# Tuning an antibody against a Microbacteriaceae endonuclease domain-containing protein

The starting design is an antibody Fv that sits across helices and a short loop of its target, an endonuclease domain-containing protein from Microbacteriaceae (possibly just one domain of it). Every structure and outcome here is computed, and none is measured.

Target: MVRFRLRRLGIGVRCQVTIGGVGRVDFVIGDCLILEADGGTHDGDGRHRDRVRDATAMALGFVTLRFDTAQILHDWPLVEAAVLAALDRGLHLSV

Starting design: VH: EVKLEESGGGLVQPGGSMKLSCVASGFSFSYRNFNWVRQSPEKGLEWVAEILGNIGRVGTHYAESVKGRFTISRDDSKSSVYLQMNNLRPEDTGIYYCTRRSYENLGYWGQGTLVTVSA VL: DIVLTQSPASLAVSLGQRATISCRASESVSYEGESFMNWFQQKPGQPPKLLIYSASKLQSGVPARFSGSGSGTDFSLNIHPMEEDDIAMYFCQQSYDRPYTFGGGTKLEIK

Predicted structure:
Amino acid sequence: MVRFRLRRLGIGVRCQVTIGGVGRVDFVIGDCLILEADGGTHDGDGRHRDRVRDATAMALGFVTLRFDTAQILHDWPLVEAAVLAALDRGLHLSV
Amino acid sequence: EVKLEESGGGLVQPGGSMKLSCVASGFSFSYRNFNWVRQSPEKGLEWVAEILGNIGRVGTHYAESVKGRFTISRDDSKSSVYLQMNNLRPEDTGIYYCTRRSYENLGYWGQGTLVTVSA
Amino acid sequence: DIVLTQSPASLAVSLGQRATISCRASESVSYEGESFMNWFQQKPGQPPKLLIYSASKLQSGVPARFSGSGSGTDFSLNIHPMEEDDIAMYFCQQSYDRPYTFGGGTKLEIK
Repeated sequence: MVRFRLRRLGIGVRCQVTIGGVGRVDFVIGDCLILEADGGTHDGDGRHRDRVRDATAMALGFVTLRFDTAQILHDWPLVEAAVLAALDRGLHLSV
Repeated sequence: EVKLEESGGGLVQPGGSMKLSCVASGFSFSYRNFNWVRQSPEKGLEWVAEILGNIGRVGTHYAESVKGRFTISRDDSKSSVYLQMNNLRPEDTGIYYCTRRSYENLGYWGQGTLVTVSA
Repeated sequence: DIVLTQSPASLAVSLGQRATISCRASESVSYEGESFMNWFQQKPGQPPKLLIYSASKLQSGVPARFSGSGSGTDFSLNIHPMEEDDIAMYFCQQSYDRPYTFGGGTKLEIK
């Protein structure tokens, strides 16, 4: 769904991208804008690991937008608005 | 307030050319997608062309009936969308609307500009 | 091209009653539980106005007496209760695949 909707907006996206020191992320827009789609409810360890991954990616010059499956399926306007706002701010561009 | 204002319509002979303009305001223009849709009594509403707010590339798409004759373009510095129409035919007669996509649909429309192609 | 067939072409409904307009797509306009079918209202001298998007979602500022339903190839717009302000042309539109296409329209009048 995410790739389908973004491609229809003309937003090129790379899927399942491996970033050294971070691991595999779901989507990358431009140089450094990561989108993560969480497939379900995480326990406390899973949420901690996600926070660690996001912080690690930030330290490497990436910005992460993280959404759960319910937002993608039932609140796509919020997801789209966040992506467009990130693009407006240039968060997908390396320095 | 989101606003789209079309201009450049009028009377033109078959085989002629015309350029339509659409000036946008009230929103961030970059990375947004725009469409031209026309309306006539005979054919109803017809999508004509789309221009995407691509990252790094400009994407354009056209209805088959206008491919090779019409060119959609944009100038982000002027918050404007254009439709260059060449080799016009009577079948191209109609009201031309500039529209902006809102959540994967045509949520914002201008008031339209009339194009009449007649001898 | 995805052809949209609206029915009826014209409809007269008494005030306070239900108006139902149908739209059939020549192929599915749904993907992973989302339907890319939209409904527009148009009054004379005005551009089309979006009422319903994603088959059933109400556009901001549109009265709750408008509702949409359907999936795949079969879709409906309902107006209940019918009011005088609802006298207009109504169009379905698919945004699933290019070229984006419109139904032929339904003229709605007071009976």

Numbering runs sequentially along each chain. The light chain meets the target's N-terminus, from M1 to R8. The heavy chain covers target L9, the loop after it, and a helical surface from P77 to D88. Each mutant is compared with the working design, the best so far.

## Mutant 1

Heavy-chain R32 lies against target L84 and forms a salt bridge with D88, while heavy-chain E104 touches target R5 and pairs with R8. What does R32→M/E104→K do?

Result: The mutant is far less likely to bind, by the model, and is dropped. It has no reliable pose. Removing both salt bridges and putting lysine near arginines could each contribute.

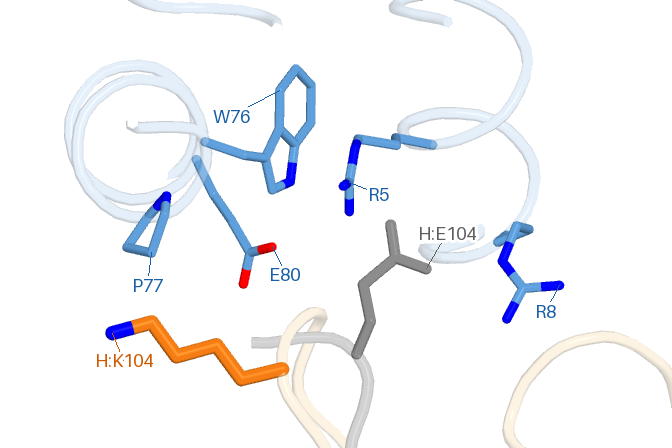
Heavy-chain E104→K, overlaid on the earlier pose near target R5, R8 and E80, with the old side chain gray, the new orange and the target blue. Each close-up shows one of several predicted models, with close polar atoms joined by dashes; the text counts only contacts that most of the models share.

## Mutant 2

Heavy-chain L52 touches target G10, heavy-chain E104 pairs with R8, and light-chain E34 with R5. How does heavy-chain L52→M/E104→D fare with light-chain E34→Q?

Result: The predicted effect is neutral, so the working design stays. M52 adds target L9, and D104 bridges both arginines. Q34 trades its salt bridge for contact with M1 and a hydrogen bond to the L73 backbone. Gains and losses may cancel.

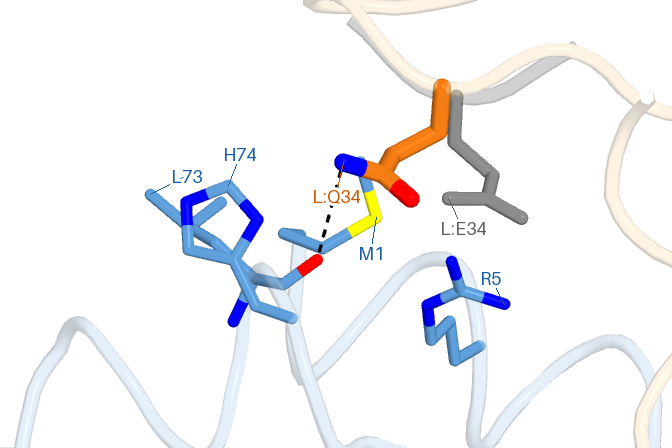
Light-chain E34→Q with target M1, R5, L73 and H74.

## Mutant 3

Light-chain Y31 rests on target M1 and F4. What if light-chain Y31→F accompanies heavy-chain R32→M, at the D88 salt bridge?

Result: A much weaker binder is expected, with no dependable pose, and it is discarded. R32→M, shared with mutant 1, is the likelier cause, though the missing tyrosine hydroxyl is not tested alone.

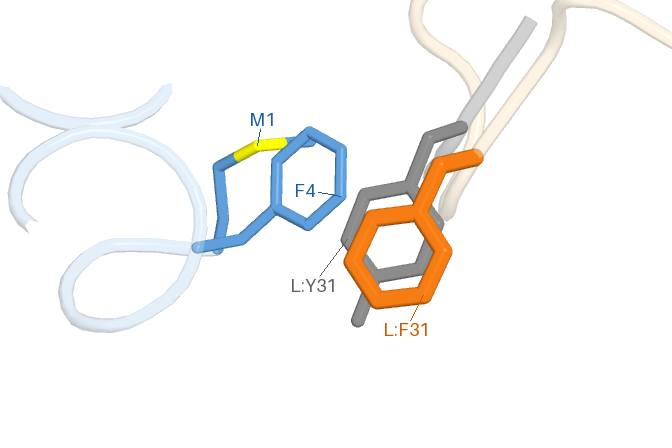
Light-chain Y31→F with target M1 and F4.

## Mutant 4

Heavy-chain R32 pairs with target D88, heavy-chain L52 touches G10, and light-chain F36 touches F4. What comes of heavy-chain R32→K/L52→S with light-chain F36→Y?

Result: The predicted effect is strongly negative, and the edits are rejected. The model cannot settle on a pose. Lysine keeps the charge but may lack arginine's reach, and the other edits add polarity at hydrophobic contacts.

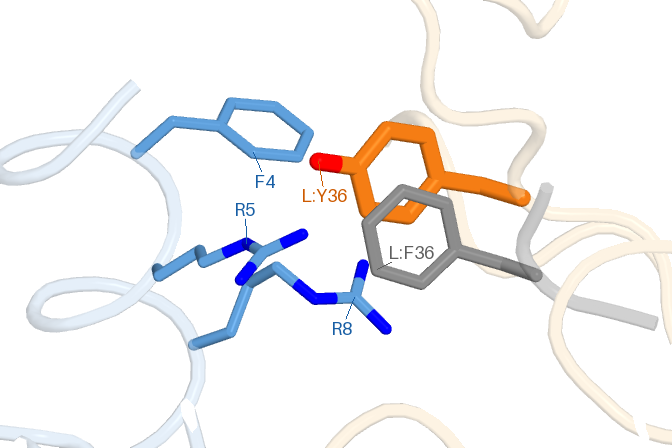
Light-chain F36→Y with target F4, R5 and R8.

## Mutant 5

Heavy-chain Y103 leans on target P77. How does Y103→T compare?

Result: Predicted binding is about unchanged, and the edit is not kept. T103 hydrogen-bonds to target W76 and E80, while light-chain E34 loses its packing against R5. The polar contacts seem roughly to replace what the ring supplied.

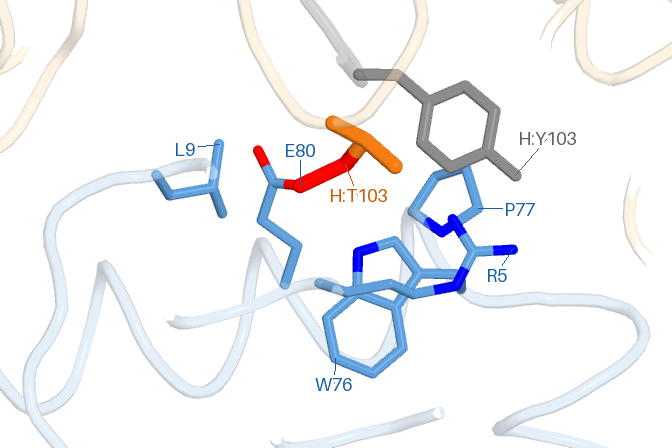
Heavy-chain Y103→T with target W76, P77 and E80.

## Mutant 6

Heavy-chain L52 touches target G10, and heavy-chain R101 touches L9 and pairs with E80. Light-chain Y96 bonds to target R8 through its backbone. What follows from heavy-chain L52→G/R101→N with light-chain Y96→F?

Result: By the model, binding is much less likely, so the working design stands. No trustworthy pose emerges. Lost heavy-chain packing and charge are plausible causes, since phenylalanine could still make the backbone bond.

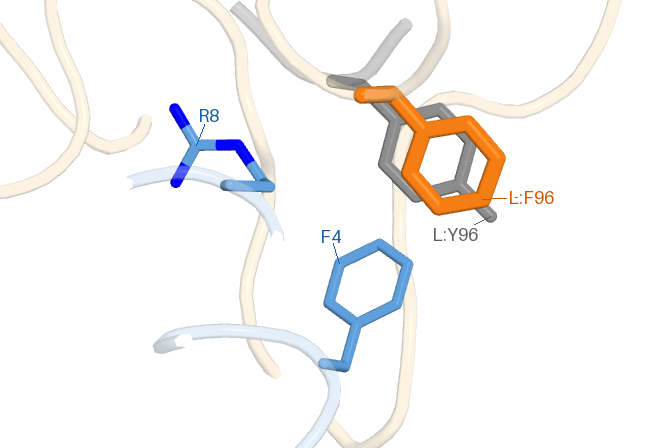
Light-chain Y96→F with target F4 and R8.

## Mutant 7

Heavy-chain L52 and light-chain F36 lie against target G10 and F4 respectively. What happens with L52→Y/F36→E?

Result: This is expected to be a far weaker binder and is set aside. Its placement is uncertain. Tyrosine may crowd the target loop, and glutamate is a poor partner for a phenyl ring.

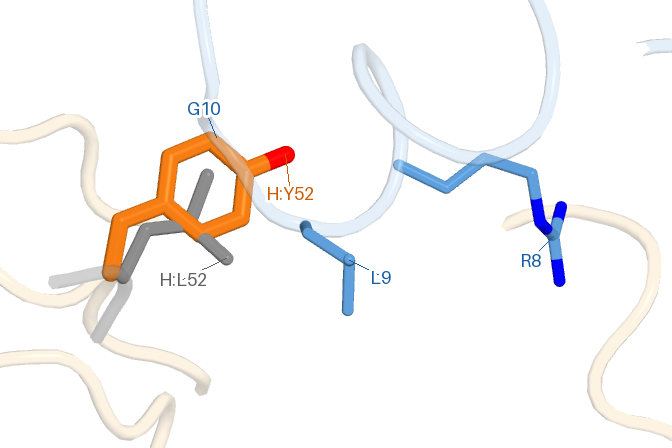
Heavy-chain L52→Y, overlaid on the earlier pose near target R8, L9 and G10.

## Mutant 8

Heavy-chain R32 pairs with target D88, while light-chain F36 and Y96 meet F4 and R8. How does heavy-chain R32→Q do with light-chain F36→Y/Y96→R?

Result: The predicted effect is large and negative, with no credible pose, and nothing carries forward. Glutamine cannot form the salt bridge, and R96 may repel target R8.

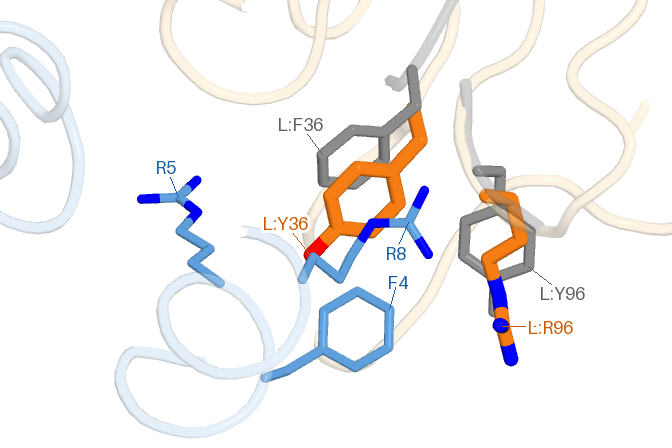
Light-chain F36→Y/Y96→R with target F4, R5 and R8.

## Mutant 9

Heavy-chain Y103 touches target P77, and light-chain E34 pairs with R5. What does Y103→S/E34→N bring?

Result: The mutant is more likely to bind, by the model, and becomes the working design. S103 touches target L9 and hydrogen-bonds to W76 and E80. N34 touches M1 and bonds to R5 and the L73 backbone, while light-chain K57 reaches the H74 backbone. Short polar side chains may fit well here, but mutants 2 and 5 made similar contacts without benefit.

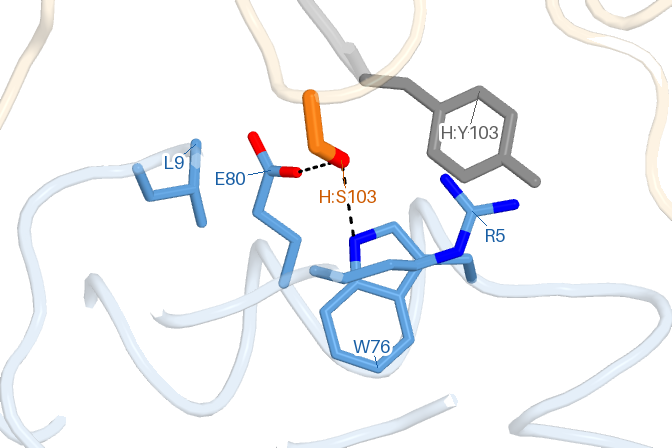
Heavy-chain Y103→S, with the old binder overlaid on the new pose, near target R5, L9, W76 and E80.

## Mutant 10

On the heavy chain, S30 grazes target D88, I55 sits against I11 and L87, and E104 now pairs with R5. What is the effect of S30→R/I55→V/E104→D?

Result: A stronger binder is expected, and all three edits are kept. R30 still only skims D88, and D104 retains the salt bridge. V55 keeps its packing and adds backbone hydrogen bonds with target G10 and G12. A smaller side chain may let the loops approach, though the credit cannot be divided.

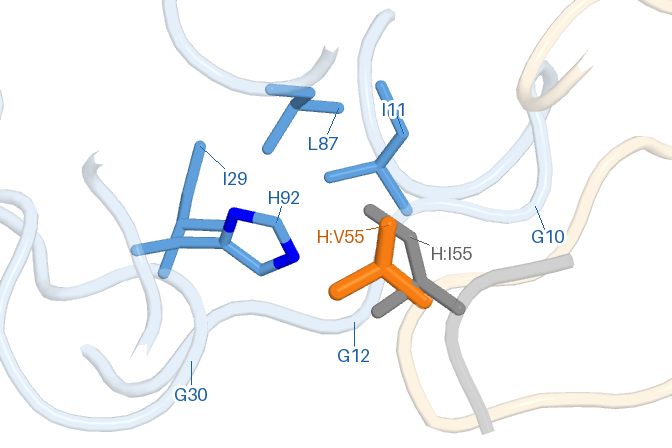
Heavy-chain I55→V with target G10, I11, G12 and L87.

## Mutant 11

Heavy-chain R57 sits near the like-charged target R7, and heavy-chain S102 brushes L9 and E80. Light-chain N34 contacts target M1, R5 and L73. What about heavy-chain R57→G/S102→Q with light-chain N34→E?

Result: The model sees little difference, and the working design stays. G57 and Q102 make no lasting contact. E34 regains its R5 salt bridge, but light-chain K57 loses target H74. Any relief from repulsion may be offset by lost contacts.

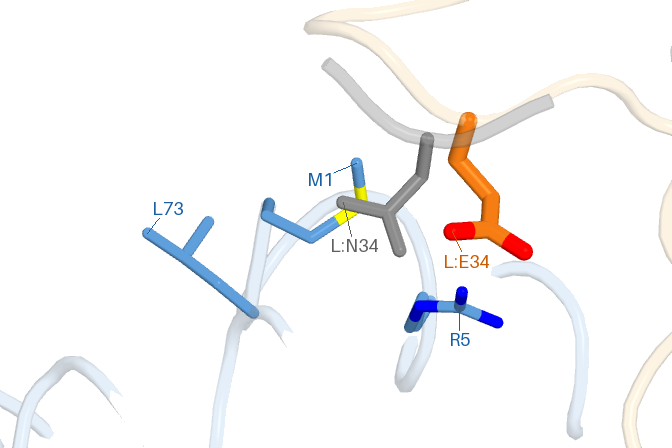
Light-chain N34→E with target M1, R5 and L73.

## Mutant 12

Heavy-chain R57 faces target R7, and heavy-chain V58 has no lasting contact. Light-chain Y96 now touches target F4 as well as bonding to R8. How does heavy-chain R57→L/V58→P fare with light-chain Y96→L?

Result: The predicted effect is positive, making this the working design. L57 nestles against target R7 and G10 to G12, with a backbone bond to G10. P58 makes no steady contact, L96 preserves the tyrosine's contacts, and light-chain N34 loses L73. Replacing repulsion with packing probably helps, although that edit is not isolated.

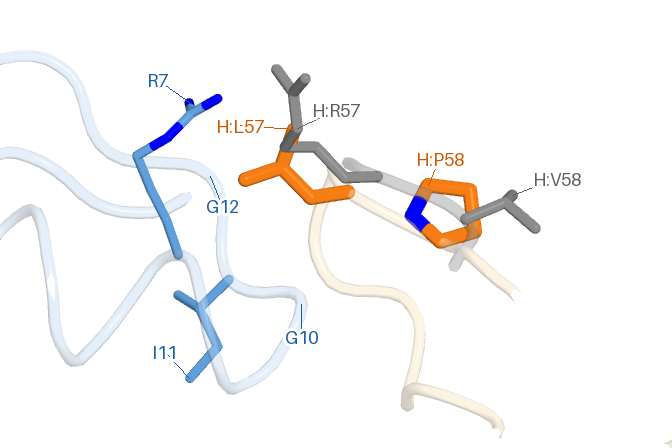
Heavy-chain R57→L/V58→P with target R7, G10, I11 and G12.

## Mutant 13

Heavy-chain N33 touches target L9 and hydrogen-bonds to its backbone. What does N33→V do?

Result: By the model, binding becomes more likely, and the edit is adopted. V33 loses the hydrogen bond but stays against L9. Heavy-chain L52 now touches L9 too, and heavy-chain G53 bonds to it backbone to backbone. This target leucine seems to prefer hydrophobic surroundings.

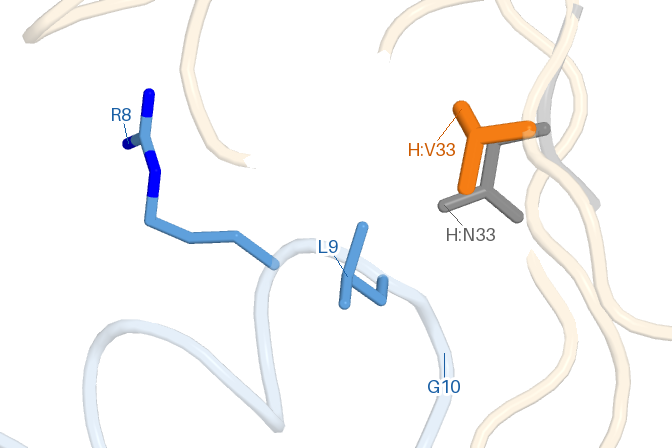
Heavy-chain N33→V with target R8, L9 and G10.

## Mutant 14

Light-chain Q59 has no steady contact with the target. What comes of Q59→H?

Result: The predicted effect is neutral, and the edit is left out. Histidine makes no contact either, probably because the position is too distant.

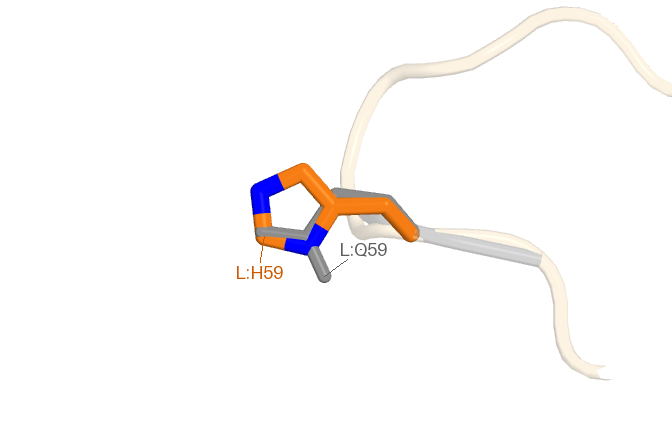
Light-chain Q59→H, with no target residue close enough to draw.

## Mutant 15

On the heavy chain, S28 hydrogen-bonds to target D88, and R32 contacts L84 and D88. R101 now bonds to the backbone of target R8, close to its positive charge. What happens with S28→G/R32→T/R101→Y?

Result: The mutant is expected to be a weaker binder and is dropped. Y101 bonds to R8 and touches L9, but G28 only grazes D88 and T32 loses contact. Releasing D88 probably outweighs any gain.

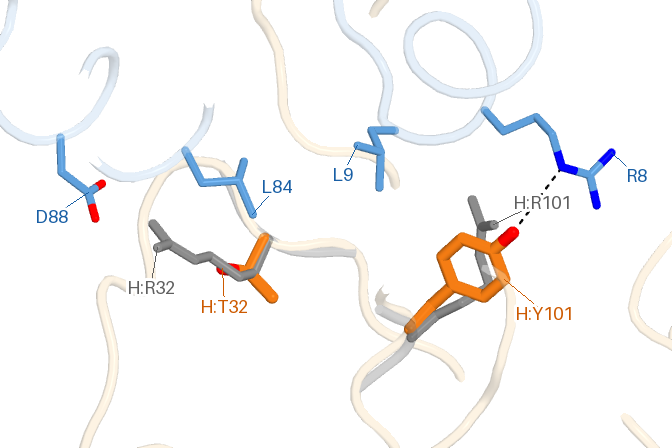
Heavy-chain R32→T/R101→Y with target R8, L9, L84 and D88.

## Mutant 16

Light-chain S30 makes no persistent target contact. How does S30→D compare?

Result: Predicted binding is much the same, so the working design stays. D30 finds no partner, and light-chain N34 loses its hydrogen bond to target R5 at no evident cost.

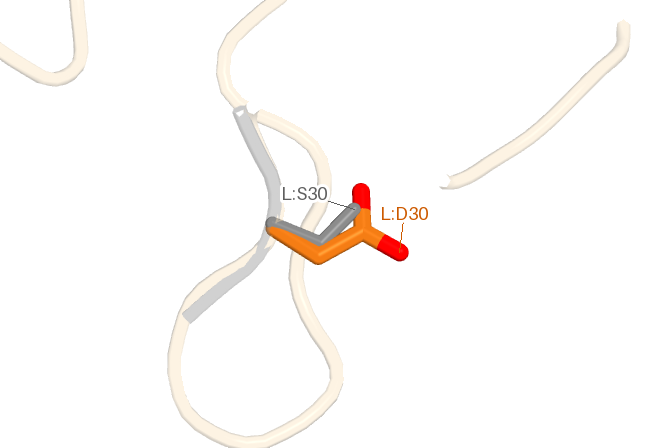
Light-chain S30→D, with no target residue near enough to show.

## What this target wants

The best design is mutant 13, which also carries the edits of mutants 9, 10 and 12. It has a confidently modelled interface and is expected to be a much stronger binder than the start.

Final design: VH: EVKLEESGGGLVQPGGSMKLSCVASGFSFRYRVFNWVRQSPEKGLEWVAEILGNVGLPGTHYAESVKGRFTISRDDSKSSVYLQMNNLRPEDTGIYYCTRRSSDNLGYWGQGTLVTVSA VL: DIVLTQSPASLAVSLGQRATISCRASESVSYEGNSFMNWFQQKPGQPPKLLIYSASKLQSGVPARFSGSGSGTDFSLNIHPMEEDDIAMYFCQQSLDRPYTFGGGTKLEIK

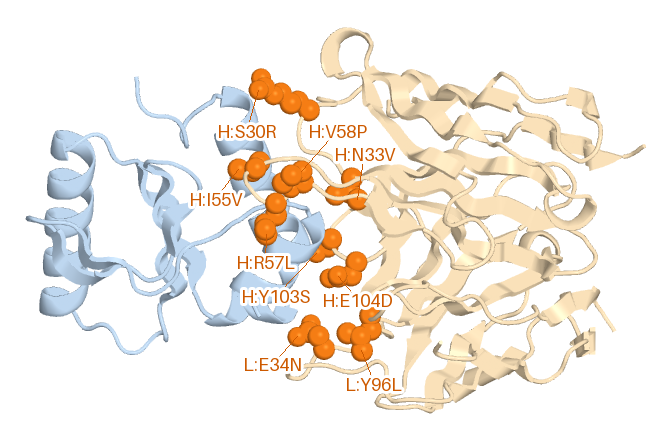
The final complex, with the target pale blue, the binder pale orange and side chains that differ from the start as orange spheres.

Around target L9 to G12, the predictions favor aliphatic side chains and backbone pairing, supplied by heavy-chain V33, L52, G53, V55 and L57. At target D88 they favor keeping heavy-chain R32, supported by S28. Every mutant that replaces this arginine fares worse, though each has other edits too.

Elsewhere, they favor a small polar residue at heavy-chain 103 for target W76 and E80, and an acid at heavy-chain 104 for R5 and R8. Light-chain Y31, F36 and L96 give target F4 hydrophobic cover, while light-chain 34 accepts an amide or an acid near R5.

On evidence from combined edits, the predictions argue against adding positive charge near the target's arginines, making light-chain F36 more polar, or putting a tiny or aromatic residue at heavy-chain 52.